# A Minibinder at the Pocket of a Peptidylprolyl Isomerase

The target was a peptidylprolyl isomerase from a bilaterian animal, an enzyme that interconverts the cis and trans forms of peptide bonds preceding proline. Its site was an aromatic pocket, bordered by a proline-rich loop and a charged rim.

Target sequence: MGVTKETKKPGNGQCPQRGQTVGVHYVGTLTNGQKFDSSRDRNKIFEFGLGMGQVIRGWDEGVAQMSIGEVAVLTCTPDYAYGPQGYPPVIPPNSTLLFEVELIHIK

Starting minibinder, 87 residues: MKNEAELRKKLEELISKVEAFKEKYLKDDEEFEKLFEALEDFNNKLGDALIFSAIAKKILEIIKKKSPEEGKKFKKLVDEIEEILRQ

Computed backbone of the complex, before any changes:
């Protein structure tokens, strides 16, 4: 699969539906451990419309499997992230991305 | 997609201000030049909200180190763009 989820802390079972706005905290890293982004460093919850293509496919599919309070690592293959091009200098070409995501709220 | 015109207007404003800052404070900074090019590319292709936030954060970190006052001004514009991207 293009995204896998490894739960680190269970949630409460309340899962979002497509079209709902979700709020998360996340830390994004490359496979070599290098952090490329973090909402926690900005001290700001990241909100997006689930399943609307506002984020990479790995998030739309991976966060849909999470419940409120859950912390999970989403591993996204390039197809489910930024592909062969990447987004230099932030994301190299053909990058598998790891995101430790905490689902904070569903609106 | 009524927000696209507003988004492009705000992105062009951000790009213009970042370019002026780069020319004044960061002339010949290769790392910042690459980040500026990524911001221009975002405006041309319109990526997703995640990649915009990642690019903007790196730019803001560098600007804040050079001028905390300018960092506050740029952060305000970045926040406005992020709000549009969520709509």
């Amino acid at each position: 699969m293009g995204v896998t989820k490894e739960t680190k802390k269970p949630g409460n079972g309340q899962c979002p539906q497509r079209g709902q706005t979700v709020g998360v905290h996340y830390v994004g890293t490359l496979t070599n451990g290098q952090k490329f982004d973090s909402s926690r460093d900005r001290n700001k919850i990241f909100e997006f419309g689930l399943g609307m293509g506002q984020v990479i496919r790995g998030w739309d599919e991976g966060v849909a499997q999470m419940s409120i309070g859950e912390v999970a690592v989403l591993t996204c293959t390039p197809d489910y992230a930024y592909g062969p091009q990447g987004y230099p200098p932030v994301i190299p070409p053909n990058s598998t991305l790891l995101f430790e995501v905490e689902l904070i709220h569903i609106k | 997609m009524k927000n696209e015109a507003e988004l492009r207007k705000k992105l062009e404003e951000l790009i213009s201000k970042v370019e002026a800052f780069k020319e004044k404070y960061l002339k010949d900074d290769e790392e910042f030049e690459k980040l500026f090019e990524a911001l221009e590319d975002f405006n041309n292709k319109l990526g997703d909200a995640l990649i915009f936030s990642a690019i903007a954060k790196k730019i803001l970190e560098i600007i804040k180190k050079k001028s905390p006052e300018e960092g506050k001004k740029f952060k305000k514009l970045v926040d406005e763009i992020e709000e549009i991207l969520r709509q």

Every structure here was modeled, and every verdict on binding was a prediction drawn from those models, not a measurement.

At the outset, Leu50 on the binder's third helix occupied the pocket, with Asp48 and Ile51 against the target's Tyr82. The binder's second helix lay beside the proline-rich loop, and its fourth faced the target's Lys44 and Glu47. Each design was built from, and compared with, the best one so far, called the baseline.

## 1. Ser53 to Leu

Changing the binder's Ser53 to Leu was expected to hurt badly. The serine, on the third helix, had only grazed the target's Tyr26, Asp37, Arg42 and Phe46. With leucine, the binder could not be placed reliably, perhaps because this gap was too narrow for it.

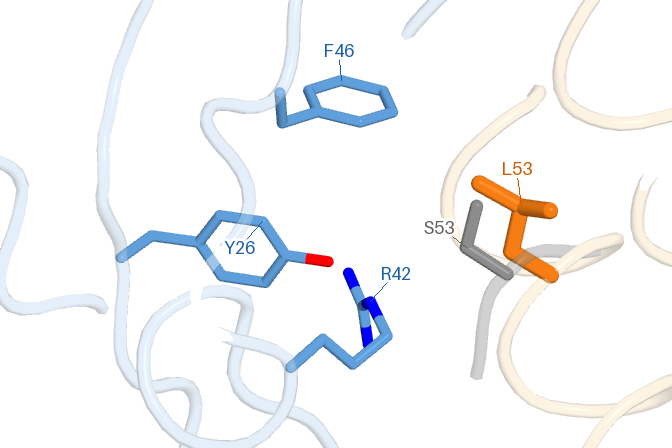
Ser53 to Leu, with the old side chain gray, the new one orange, and target residues Tyr26, Arg42 and Phe46 blue. Dashes in these pictures mark polar contacts in a single prediction; the text follows the consensus of the predictions, so the two can differ.

## 2. Leu50 to Ala

With Leu50 changed to Ala, the binder greatly underperformed in silico. Leucine had nestled among the target's Tyr26, Phe46, Ile56, Trp59 and Phe99, whereas alanine gave no dependable complex. A lone methyl group probably left much of the hydrophobic pocket empty.

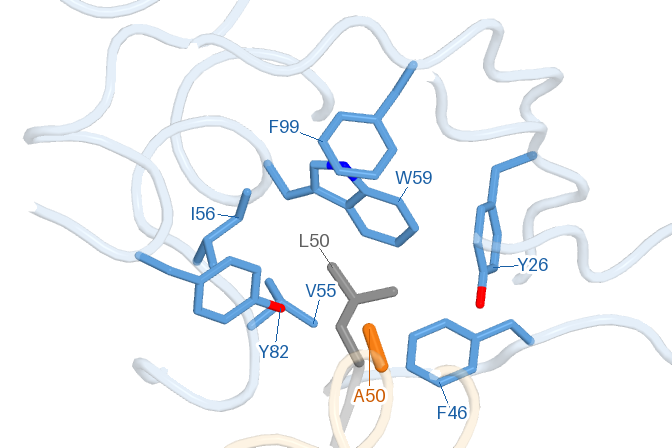
Leu50 to Ala, among target residues including Tyr26, Phe46, Trp59 and Phe99.

## 3. Leu85 to Ala

The design carrying Leu85 to Ala, in the binder's fourth helix, underperformed in silico. Both residues merely brushed the target's Gln54, and binder Ser53 gained a hydrogen bond to target Arg42. These contacts did not explain the decline.

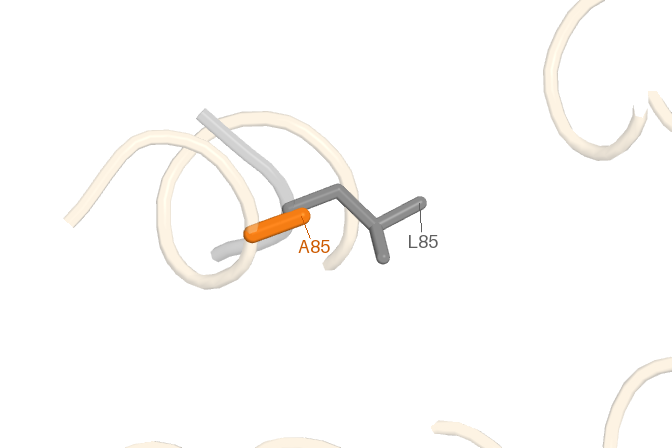
Leu85 to Ala, with no target residue near enough to be drawn.

## 4. Asp48 to Tyr and Ile51 to Phe

Together, the binder changes Asp48 to Tyr and Ile51 to Phe were expected to hurt severely. Aspartate had hydrogen-bonded to the target's Tyr82, while isoleucine had rested against its Tyr82, Tyr87 and Val90. The new complex was uncertain. Added rings may have crowded the pocket's mouth, though neither change could be blamed alone.

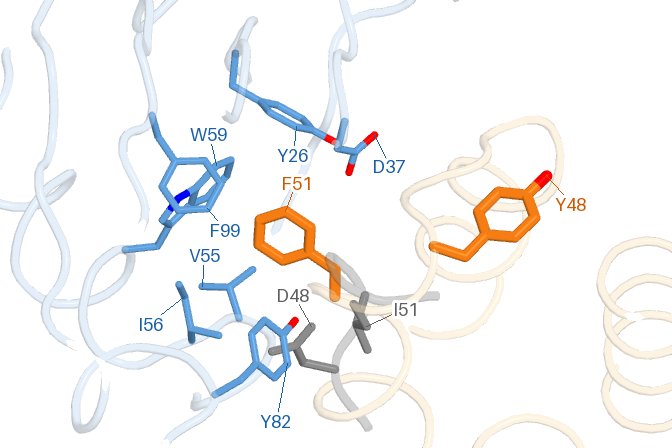
Asp48 to Tyr and Ile51 to Phe, with target residues including Val55, Trp59 and Tyr82.

## 5. Lys58 to Pro

Changing Lys58 to Pro made the binder underperform in silico. The position lost its contact with target Val90, and binder Leu35, Ile51 and Ile55 lost packing against the same loop, despite new hydrogen bonds elsewhere. Proline lacks a backbone amide hydrogen and may have distorted the third helix.

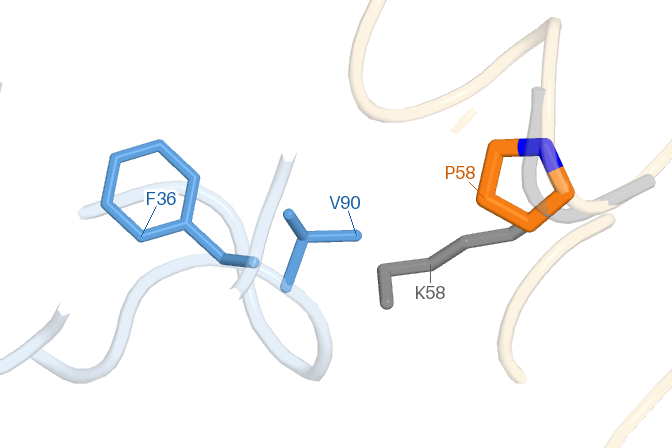
Lys58 to Pro, beside the target's Phe36 and Val90.

## 6. Leu50 to Phe and Ala54 to Phe

A binder combining Leu50 to Phe with Ala54 to Phe underperformed by a wide margin in silico. Leucine had filled the pocket and alanine had sat against the target's Asp37. With both enlarged, no convincing arrangement emerged, suggesting too much bulk at one or both positions.

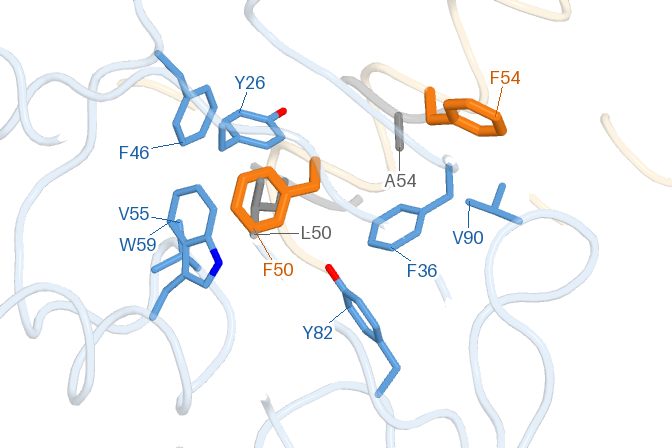
Leu50 to Phe and Ala54 to Phe, with target residues including Tyr26, Phe36, Phe46 and Trp59.

## 7. Lys34 to Leu and Gly47 to Tyr

Pairing Lys34 to Leu with Gly47 to Tyr in the binder was expected to hurt. Leucine preserved the packing against target Pro89. Glycine had skimmed target Tyr87, and its replacement found no lasting partner. The binder's loop may have needed glycine's backbone freedom, but the contacts left the cause unresolved.

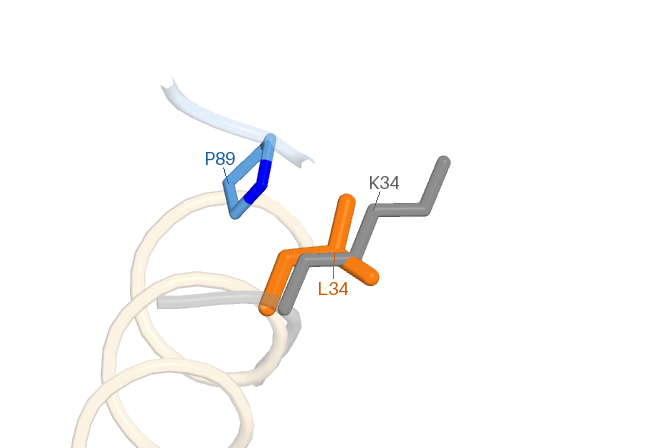
Lys34 to Leu, beside the target's Pro89.

## 8. Leu50 to Arg

The binder change Leu50 to Arg was expected to hurt greatly. Leucine had matched the nonpolar lining around the target's Trp59 and Phe99, while arginine yielded no trustworthy complex. Burying a charge without a countercharge is costly, which probably contributed, as may arginine's length.

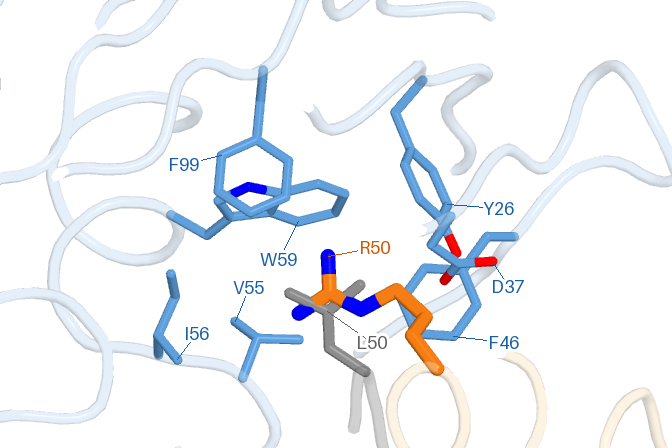
Leu50 to Arg, with target residues including Tyr26, Asp37, Trp59 and Phe99.

## 9. Phe42 to Met and Leu50 to Phe

With Phe42 to Met and Leu50 to Phe, the binder underperformed heavily in silico. Methionine packed against target Tyr87, which the old ring had scarcely reached. Phe50 occupied the pocket but lost target Ile56, and the backbone hydrogen bond between binder Ala49 and target Gln54 disappeared. The larger pocket residue may have shifted the helix, although its effect was not isolated.

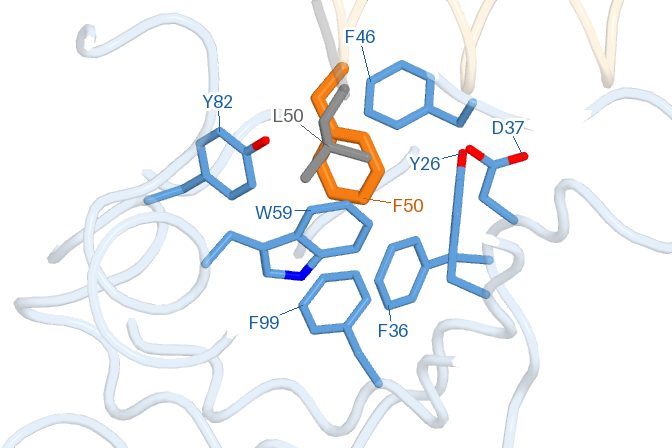
Leu50 to Phe, among target residues including Tyr26, Phe46, Trp59 and Phe99.

## 10. Asp48 to Asn

Asp48 to Asn, in the loop before the binder's third helix, was expected to hurt. Asparagine kept the contact with target Val55 and the hydrogen bond to target Tyr82, but no longer packed against that tyrosine. Since the two side chains are similar in size, aspartate's charge or bonding geometry probably mattered.

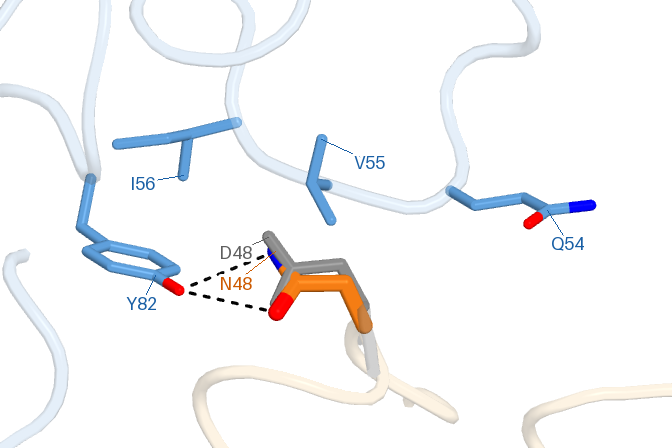
Asp48 to Asn, near the target's Gln54, Val55, Ile56 and Tyr82.

## 11. Ile51 to Trp

Changing the binder's Ile51 to Trp produced a design that badly underperformed in silico. Isoleucine had fitted between the target's Tyr82, Tyr87 and Val90, but tryptophan left the binder's placement in doubt. Although nonpolar, its indole was probably too broad for this recess.

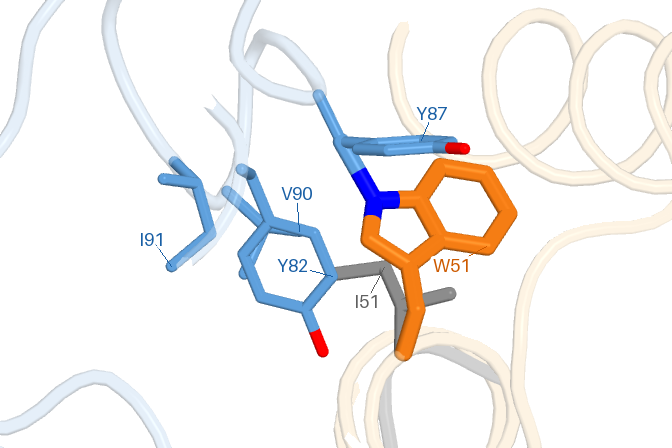
Ile51 to Trp, with the target's Tyr82, Tyr87, Val90 and Ile91.

## 12. Ala38 to Trp

On the binder's second helix, Ala38 to Trp was expected to hurt severely. Alanine had lain at the edge of contact with the target's Tyr87, Pro88 and Pro89. No reliable complex was found with tryptophan, suggesting that light contact did not mean spare room.

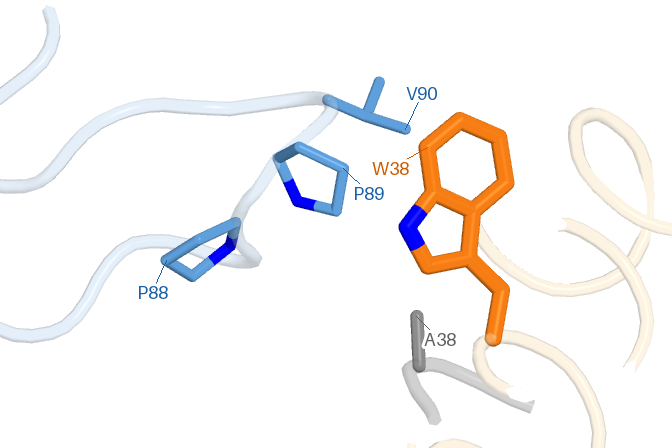
Ala38 to Trp, beside the target's Pro88, Pro89 and Val90.

## 13. Leu50 to Tyr and Lys58 to Ile

The binder bearing Leu50 to Tyr and Lys58 to Ile underperformed sharply in silico. The original residues had engaged the pocket and target Val90, respectively, and their replacements gave no credible arrangement. Tyrosine would bring bulk and a hydroxyl into a nonpolar cavity, though isoleucine may also have contributed.

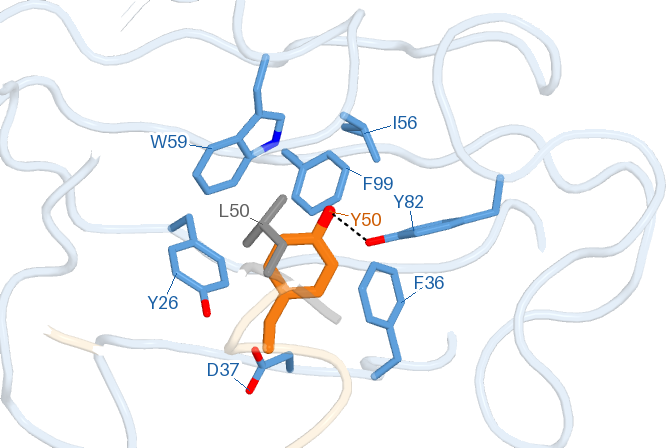
Leu50 to Tyr, with target residues including Tyr26, Ile56, Trp59 and Phe99.

## 14. Leu35 to Met

Leu35 to Met, on the binder's second helix, was expected to make little difference. Methionine retained target Pro89 and reached Val90 as well, but binder Ile51 and Ile55 lost packing against target Val90 and Tyr87, respectively. These and other shifts apparently canceled out, and the starting design remained the baseline.

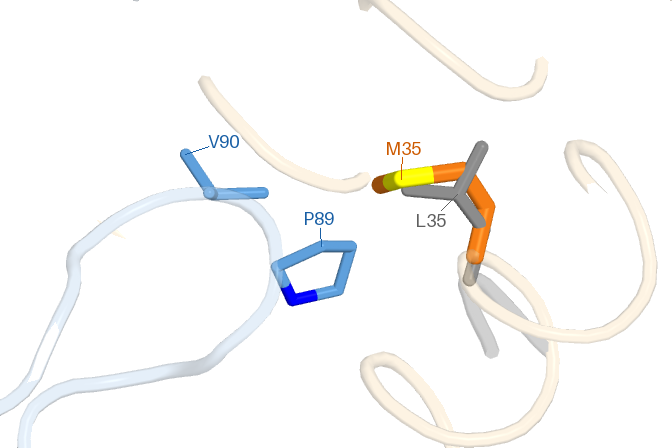
Leu35 to Met, beside the target's Pro89 and Val90.

## 15. Arg86 to Ala

With Arg86 changed to Ala, the binder outperformed the baseline in silico. This fourth-helix arginine had formed a salt bridge with target Glu47, but had also sat near the positive charge of target Lys44. Alanine made only glancing contacts, and binder Gln87 gained a backbone hydrogen bond to target Gln54. Binder Lys57 exchanged its salt bridge with target Asp41 for packing against target Asp37.

Relief of repulsion, together with the new hydrogen bond, may have outweighed the lost salt bridges. Ala86 was carried forward in the new baseline.

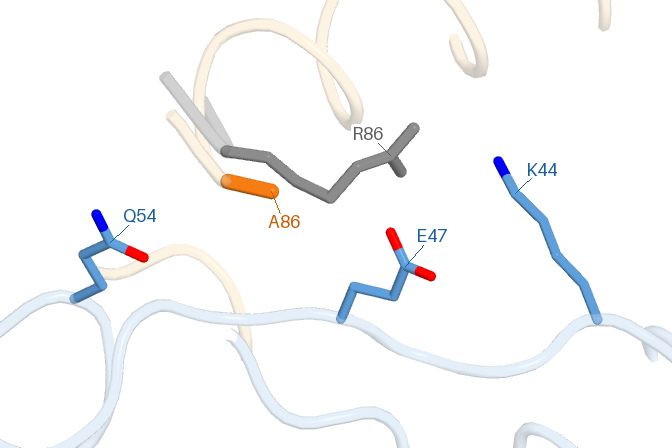
Arg86 to Ala, near the target's Lys44, Glu47 and Gln54.

## 16. Ala38 to Leu and Leu50 to Val

Adding Ala38 to Leu and Leu50 to Val to the binder was expected to hurt greatly. Leu38 packed against the proline-rich loop, while binder Lys34 and Leu35 lost target Pro89. Val50 touched the target's Phe46, Val55 and Trp59 but fell short of its Tyr26, Ile56 and Phe99. An underfilled pocket, a displaced second helix or both could have been responsible.

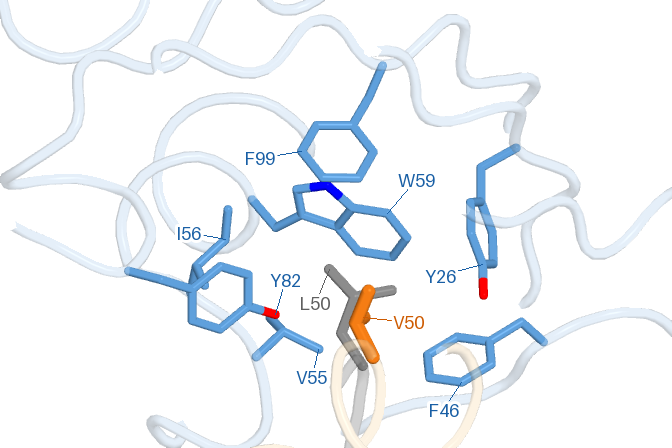
Leu50 to Val, among target residues including Phe46, Val55, Trp59 and Phe99.

## 17. Ile51 to Tyr

The binder with Ile51 changed to Tyr greatly underperformed in silico. Tyrosine kept isoleucine's partners and added hydrogen bonds to the backbone of target Tyr87 and Pro88. However, binder Phe42 lost a backbone hydrogen bond to that same Tyr87, and binder Ile55 lost its packing there. The ring seemed to win its contacts at its neighbors' expense.

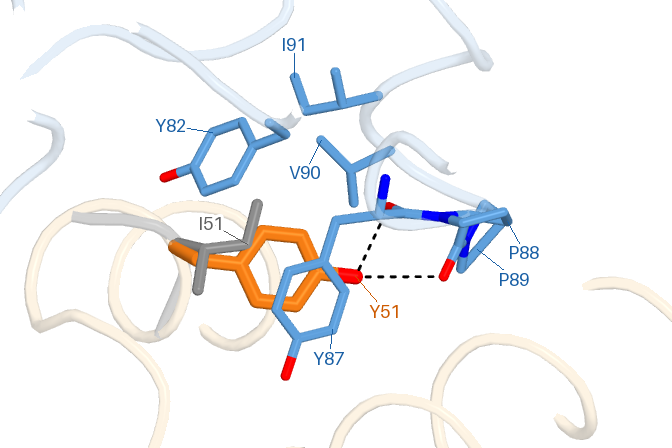
Ile51 to Tyr, with target residues including Tyr82, Tyr87, Pro88 and Val90.

## 18. Ile51 to Leu

Changing the binder's Ile51 to Leu was expected to hurt badly. Leucine stayed against target Tyr82 and Tyr87 but lost Val90, while binder Asp41 gained a hydrogen bond to target Tyr87. Because leucine and isoleucine are isomers, the result suggested that the recess selected for shape as well as size.

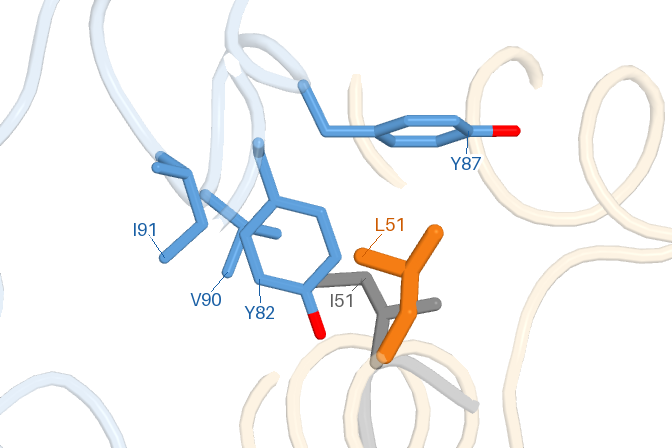
Ile51 to Leu, with the target's Tyr82, Tyr87, Val90 and Ile91.

## 19. Glu31 to Tyr and Phe42 to Trp

The design combining Glu31 to Tyr and Phe42 to Trp, both on the binder's second helix, outperformed the baseline in silico. Glutamate had lacked a stable partner, whereas tyrosine lay against target Pro89. Tryptophan kept the backbone hydrogen bond to target Tyr87 and added packing against it. Elsewhere, binder Asp41 hydrogen-bonded to target Tyr87, binder Lys58 bonded to the backbone of target Phe36, and binder Lys57 recovered its salt bridge.

Aromatic faces pair well with proline and tyrosine rings, which may explain the gain, though neither change could be credited alone. Both were kept.

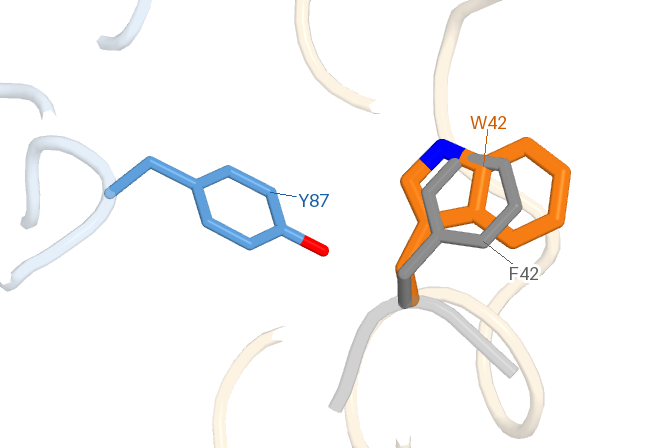
Phe42 to Trp, beside the target's Tyr87.

## The resulting binder

The best design overall was design 19, carrying Glu31 to Tyr, Phe42 to Trp and Arg86 to Ala. It far outperformed the starting binder in silico, and its interface was predicted with confidence.

Final sequence: MKNEAELRKKLEELISKVEAFKEKYLKDDEYFEKLFEALEDWNNKLGDALIFSAIAKKILEIIKKKSPEEGKKFKKLVDEIEEILAQ

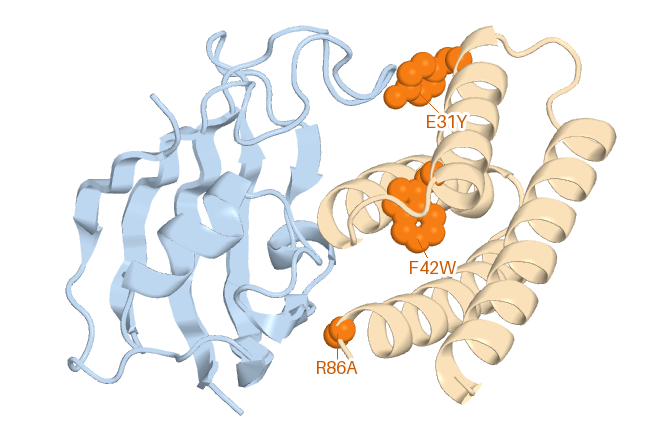
The whole final complex, with the target pale blue, the binder pale orange, and side chains that differ from the start as orange spheres.

## What the target asked of a binder

At the center, the predictions favored closely fitting aliphatic side chains: binder Leu50 in the aromatic pocket, and Ile51 against the target's Tyr82, Tyr87 and Val90. Every design that altered either fared far worse, including those with conservative replacements. Nearby, aspartate was preferred at binder position 48, next to the backbone hydrogen bond between binder Ala49 and target Gln54.

The predicted gains lay at the periphery. The models favored binder Tyr31 and Trp42, tested only as a pair, along the proline-rich loop. They also preferred alanine to arginine at binder position 86, near the target's Lys44, which formed salt bridges with binder Asp79 and Glu82.

The predictions argued against bulk at binder positions 38 and 53, proline at 58, and trimming Leu85 to alanine. Rings at binder positions 47 and 54 were also suspect, although that evidence came only from paired changes.